Ranking antibody Fv variants against a YolD-like protein

The target is a YolD-like protein from Enterococcus: MTKNEKPKKNLIKLFSNSSYRFISDFLNDSAEKRAQEQANENIFLKLKMAALQNSLVVIQVQDEKDEEKFQTISGWLPKVVTNDSIVIRTQENQLVMLTIDRIKKVTTLSPSGDQESISR

The starting Fv, with heavy (HC) and light (LC) chains each numbered sequentially: VH: QVQLVQSGAEVKKPGASVKVSCKAFGYIFPRDSIHWVRQAPGQGLEWVGWILPGNGKTNYAQKFQGRVTMTRDTSISTAYMELSRLRSDDTAVYYCAREDSHTFTSDIWGQGTMVTVSS VL: DIQMTQSPSSVSASVGDRVTIACRASESIIYQLNWYQQRPGKAPQLLIYAADKLDSGVPSRFSGSGSGTDFTLTINSLQPEDFATYYCQQALGYPLTFGGGTKLEIK

Predicted complex (target, then binder):
Amino acid sequence: MTKNEKPKKNLIKLFSNSSYRFISDFLNDSAEKRAQEQANENIFLKLKMAALQNSLVVIQVQDEKDEEKFQTISGWLPKVVTNDSIVIRTQENQLVMLTIDRIKKVTTLSPSGDQESISR
Amino acid sequence: QVQLVQSGAEVKKPGASVKVSCKAFGYIFPRDSIHWVRQAPGQGLEWVGWILPGNGKTNYAQKFQGRVTMTRDTSISTAYMELSRLRSDDTAVYYCAREDSHTFTSDIWGQGTMVTVSS
Amino acid sequence: DIQMTQSPSSVSASVGDRVTIACRASESIIYQLNWYQQRPGKAPQLLIYAADKLDSGVPSRFSGSGSGTDFTLTINSLQPEDFATYYCQQALGYPLTFGGGTKLEIK
């Protein structure tokens, strides 16, 4: 019993929120929390590199309505990236804010066409 | 040298239209969005909308939806903003600004175009 | 829409003074807050982006701080060229919105 999930609606319209549970989660949460923090750090470093390289990012976020589906956002990051939240300028030139803990997969495409991915 | 140069001042009557131009120099015009921001005399800044010159896509503030049209001609690196059915409270300086894709900021501004709407 | 409230609307100060300008967003904009300086008769110029990053060429007497909803621009040791109007602007969502401005006048 180790799920931590937050409601999401339409990602263009969403700003994040969250909450959860009791004792067995508490004990498992120490190891799970460290794994989550490591995954967040790995995702942050990938995003920071993509921002510095001006790479197109394709980001998958778990759909809050259907946990078996992902919503996809693609675009570019500003050179300032923090370790808890990001802003993406989409290919449609919209601004979307995401918290890093909601990101399940990041794929980057360099200007030369090289593609790299990281998942949690 | 990166710069934006706007068309000259305009005097219009209520009900008319105005079209302001914004010519870009020294960068790849289709890549960065052009924002339009206006400032009534003695007042603050108000965002009108943007155009992405590469594909012509636009986004307008709701206040201007239906009265503003933003276009571009990439062959001469020029963006345009047209405002129709002018009212006296449309009297303002109209600025164009490039959005820097690395900082998400308006780092380069045109000199402004004064549009005066009077009977 | 994200509304930006700026205070004070004007301030009188002397060369050498320290001035602080506040900006509040109606909802969290994380750190997506820019500051612009507008001298009389001129277009706005970018001063600070991402709440606390100085644009290239901006003197170090300018600083920005804050995150979430509350932000501050500080000018240490005012110079004659700093007498201008300052605007904050949120860069999180459309429509982009500006604070009402703070006019900094010489005393």

Every structure and outcome here reflects a computed view of the interface, not a laboratory measurement.

The first mutant has leucine in place of HC Thr103 and tryptophan in place of HC Phe104, and the modelled interaction gets weaker. In the starting CDR-H3, Thr103 only grazes the target, whereas Phe104 nestles among target Leu77, Pro78, Val87, Arg89 and Leu95. Tryptophan may be too bulky for that site, though the mutant cannot be placed reliably enough to check. The start remains the working design.

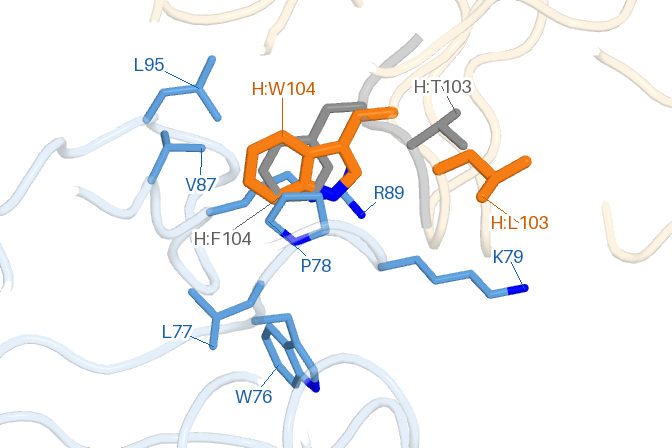
HC Trp104 and Leu103 (orange) replace phenylalanine and threonine (gray) near target Pro78, Lys79, Val87 and Leu95 (blue). The close-ups each come from a single predicted structure, whose polar contacts are dashed; the text counts only contacts that most of the models share.

Tyrosine in place of both HC Glu99 and LC Ala50 makes the modelled interaction far weaker. Glu99 forms a salt bridge with target Arg89, and the small Ala50 lies against target Val80. No dependable pose emerges, but losing the charge pair and crowding the valine are both plausible causes.

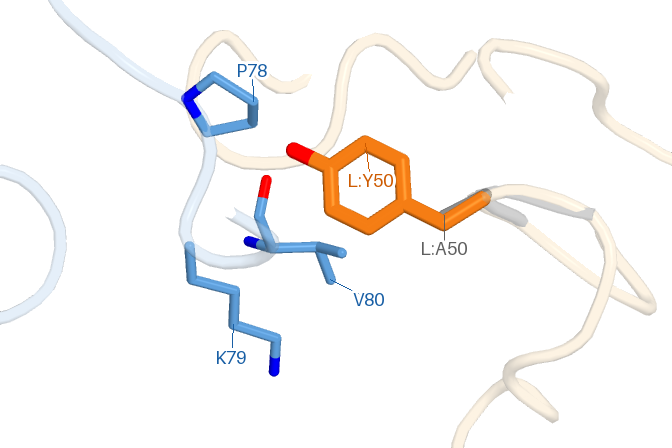
Tyrosine in place of LC Ala50, overlaid on the earlier pose beside target Pro78, Lys79 and Val80.

With threonine in place of HC His102 and phenylalanine in place of LC Ile30, the modelled interaction weakens sharply. His102 rests on target Asn54 and shares a backbone hydrogen bond with target Lys79, while Ile30 contacts target Ser85. A branched threonine might disturb that backbone pairing, or the ring might not fit CDR-L1. The mutant's geometry is too uncertain to say.

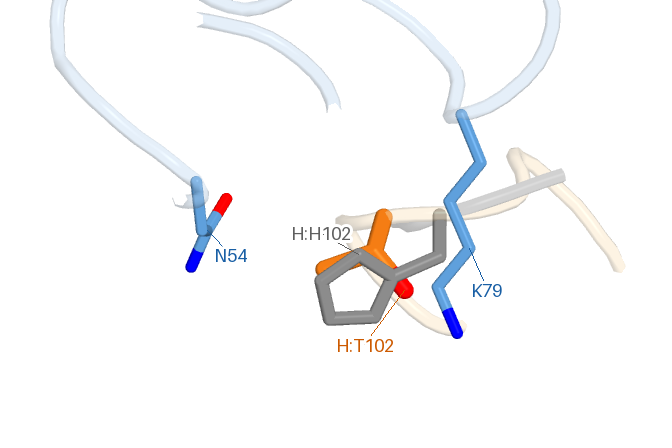
Threonine in place of HC His102, with target Asn54 and Lys79.

Lysine in place of HC Leu52 and tyrosine in place of HC Phe104 give a weaker modelled interaction. Leu52 only brushes target Asn93, so suspicion falls on adding a hydroxyl to the largely nonpolar site around Phe104. The new contacts are unresolved, however, and the lysine could share the blame.

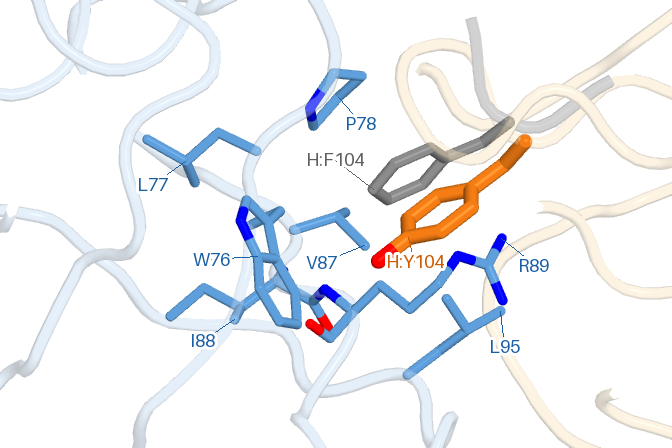
Tyrosine in place of HC Phe104, overlaid on the earlier pose among target Leu77, Pro78, Val87, Arg89 and Leu95.

Next come alanine in place of LC Gly93 and phenylalanine in place of LC Tyr94. The modelled interaction gets weaker. In CDR-L3, Gly93 hardly meets the target, but Tyr94 hydrogen-bonds to target Arg89 and the Asn93 backbone while lying against Gln94 and Leu95. Phenylalanine lacks the hydroxyl for such bonds, a likely cost, although there is no trustworthy pose to confirm it.

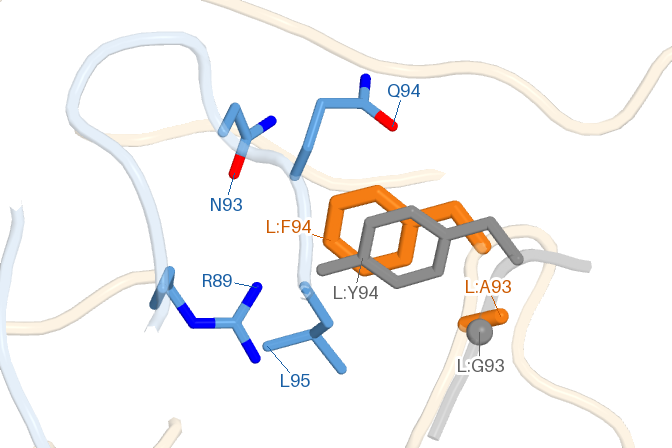
LC Phe94 and Ala93 in place of tyrosine and glycine, with target Arg89, Asn93, Gln94 and Leu95.

Serine in place of HC His102, together with glycine in place of LC Ala91, strengthens the modelled interaction. Serine gives up the contact with target Asn54 but keeps the backbone bond to Lys79, and LC position 91 still just skims target Leu95. Elsewhere, target Asn93 gains a hydrogen bond from HC Ser33 and loses its backbone bond to LC Tyr94. Smaller residues may let the loops settle differently, though neither can take sole credit. This becomes the working design.

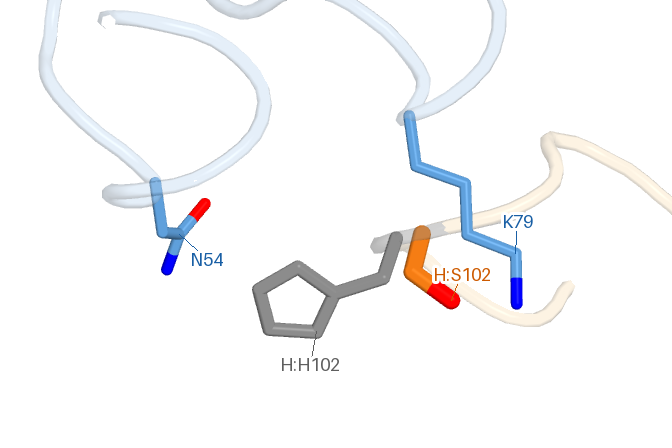
Serine in place of HC His102, with target Asn54 and Lys79.

Leucine in place of LC Gly93 and glutamine in place of LC Tyr94 leave the modelled interaction much weaker. In the working design, Tyr94 bonds to target Arg89 and leans on Leu95, while Gly93 has no lasting contact. The mutant has no reliable placement. Both substitution pairs at these positions lose ground, suggesting that the loop needs the tyrosine, the glycine's backbone freedom, or both.

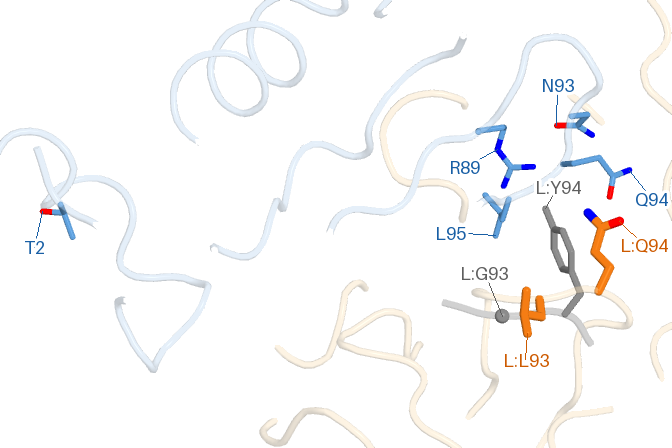
LC Gln94 and Leu93 in place of tyrosine and glycine, with target Arg89, Asn93, Gln94 and Leu95.

With leucine in place of HC Thr103 and methionine in place of LC Gln32, the modelled interaction gets stronger. Leu103 sits against target Lys79, which threonine only grazed, probably using the lysine's hydrocarbon stem. Met32 keeps glutamine's contact with target Val87 and offers it a less polar partner. Both are carried forward. Since Leu103 is acceptable here, tryptophan looks the likelier culprit in the first mutant.

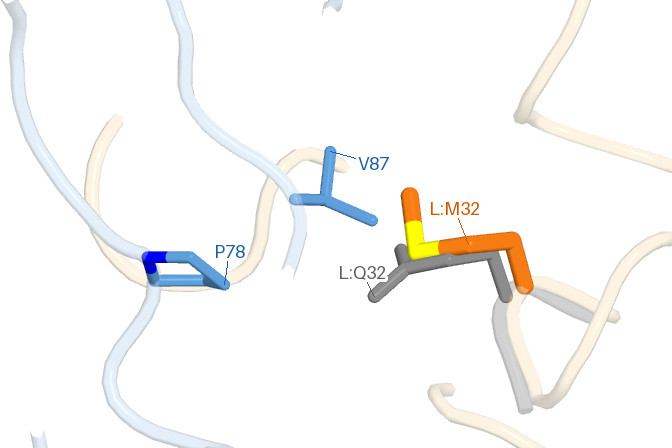
Methionine in place of LC Gln32, with target Pro78 and Val87.

Proline in place of LC Tyr49 and methionine in place of LC Gly91 weaken the modelled interaction greatly. The framework Tyr49 both touches and hydrogen-bonds to target Lys79, while Gly91 scarcely reaches target Leu95. Proline removes the ring and hydroxyl and may distort the backbone leading into CDR-L2. Methionine may add crowding, but without a credible pose these remain inferences.

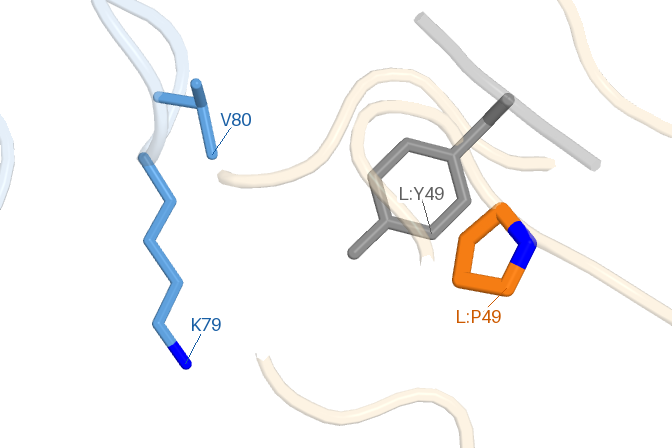
Proline in place of LC Tyr49, with target Lys79 and Val80.

Another mutant carries asparagine in place of HC Ser33 and valine in place of LC Leu92, and its modelled interaction is stronger. Asn33 preserves the hydrogen bond to target Asn93, LC position 92 shifts from target Val87 to Met97, and HC Leu52 loses its packing against Asn93. These exchanges do not clearly explain the gain. Both substitutions join the working design.

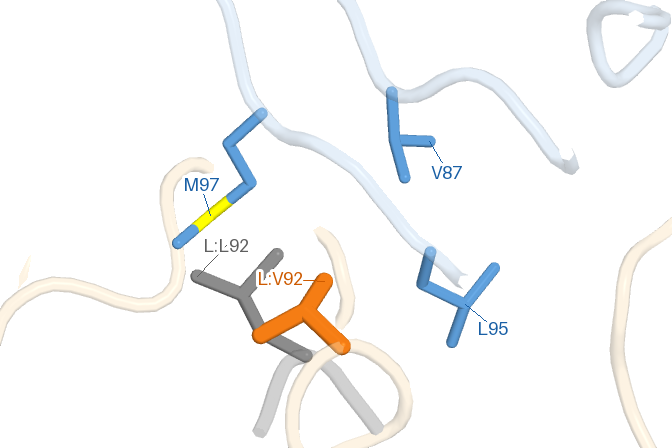
Valine in place of LC Leu92, with target Val87, Leu95 and Met97.

Histidine in place of HC Ser102 and threonine in place of LC Lys53 leave the modelled interaction about level. Histidine retains the contacts with target Lys79, reaches Asn54 and bonds to the Ala51 backbone. Threonine largely surrenders lysine's contact with target Val80. Gain and loss may cancel, or neither may matter much, and the working design stays as it is.

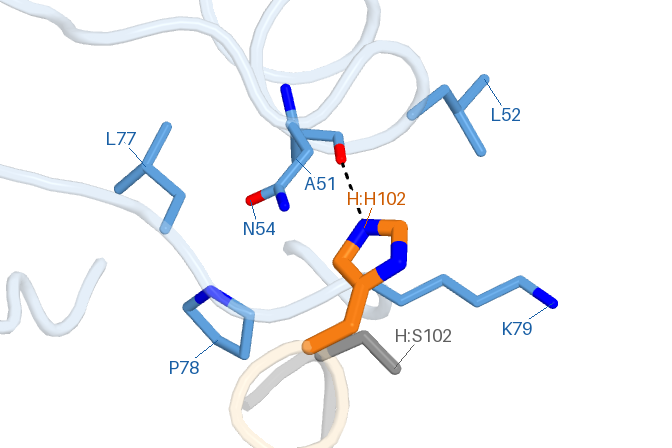
Histidine in place of HC Ser102, with target Ala51, Asn54 and Lys79.

Tryptophan in place of HC Pro53, paired with leucine in place of LC Val92, yields a stronger modelled interaction. The restored leucine trades target Met97 for Val87. Neither proline nor tryptophan contacts the target steadily, yet HC Arg31 now bonds to target Asn54 and rests on Trp76, and HC Leu52 regains target Asn93. The CDR-H2 substitution may therefore act indirectly by repositioning neighbouring loops, though its effect is not isolated. Both are kept.

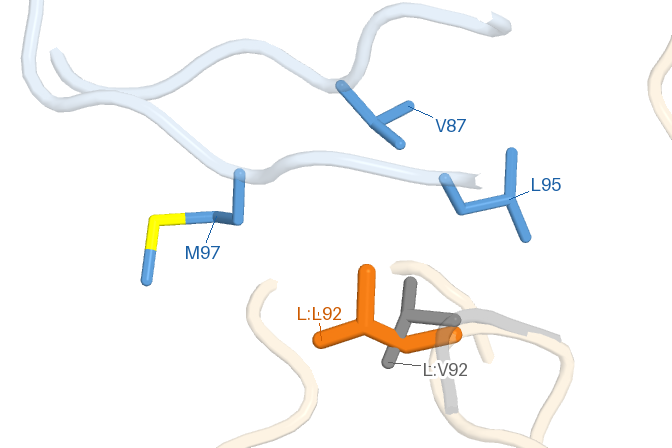
Leucine in place of LC Val92, with target Val87, Leu95 and Met97.

With leucine in place of LC Ile30 and tyrosine in place of LC Gly91, the modelled interaction loses strength. Leu30 meets target Ser85 and Met97 as isoleucine does, and Tyr91, for all its size, still only brushes target Leu95. Meanwhile HC Phe104 loses target Val87, perhaps because the added bulk nudges CDR-H3.

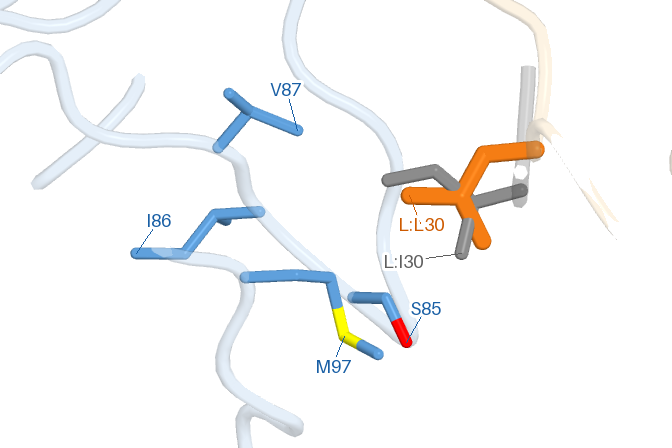
Leucine in place of LC Ile30, with target Ser85, Ile86, Val87 and Met97.

Tyrosine in place of HC Asn33 and valine in place of LC Leu92 make little difference to the modelled interaction. Tyr33 keeps the bond to target Asn93 and adds packing and a hydrogen bond with Arg89. Valine again swaps target Val87 for Met97, LC Ile30 picks up target Ile86, and HC Leu52 loses target Asn93. The added contacts bring no clear net benefit, and the pair is not kept.

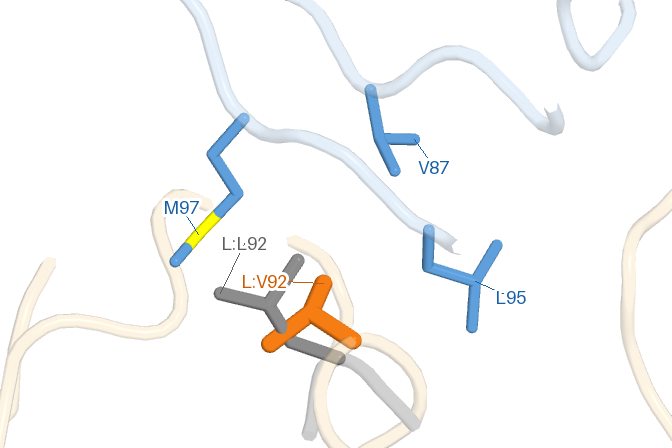
Valine in place of LC Leu92, beside target Val87, Leu95 and Met97.

The best design overall is thus the working design with HC Asn33, Trp53, Ser102 and Leu103 plus LC Met32 and Gly91. Its modelled interaction is far stronger than the start's, and its interface is predicted with confidence.

Its sequence: VH: QVQLVQSGAEVKKPGASVKVSCKAFGYIFPRDNIHWVRQAPGQGLEWVGWILWGNGKTNYAQKFQGRVTMTRDTSISTAYMELSRLRSDDTAVYYCAREDSSLFTSDIWGQGTMVTVSS VL: DIQMTQSPSSVSASVGDRVTIACRASESIIYMLNWYQQRPGKAPQLLIYAADKLDSGVPSRFSGSGSGTDFTLTINSLQPEDFATYYCQQGLGYPLTFGGGTKLEIK

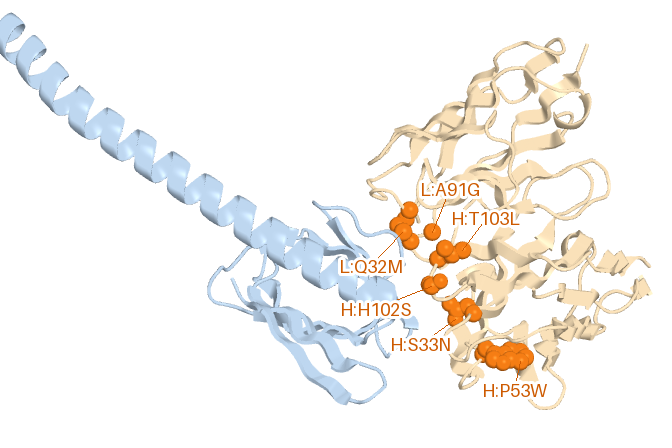
The whole final complex, with the target pale blue, the binder pale orange and side chains that differ from the start as orange spheres.

For this target, the predictions favor a nonpolar centre, with HC Phe104 among target Leu77, Pro78, Val87 and Leu95, and LC Met32 and Leu92 also covering Val87. Around it they favor specific polar partners: acidic HC Glu99 and hydroxyl-bearing LC Tyr94 for target Arg89, a hydrogen-bonding side chain at HC position 33 for target Asn93, and HC Arg31 for target Asn54. Target Lys79 is suited by serine or histidine at HC position 102, pairing backbone to backbone, with leucine next door. LC Tyr31, Ala50 and Lys53 cover target Val80.

The predictions disfavor larger rings at HC position 104, bulk at LC positions 50, 91 and 93, threonine at HC position 102, and replacing HC Glu99 or LC Ile30, Tyr49 or Tyr94. Because the substitutions all come in pairs, each of these single-position preferences remains an inference.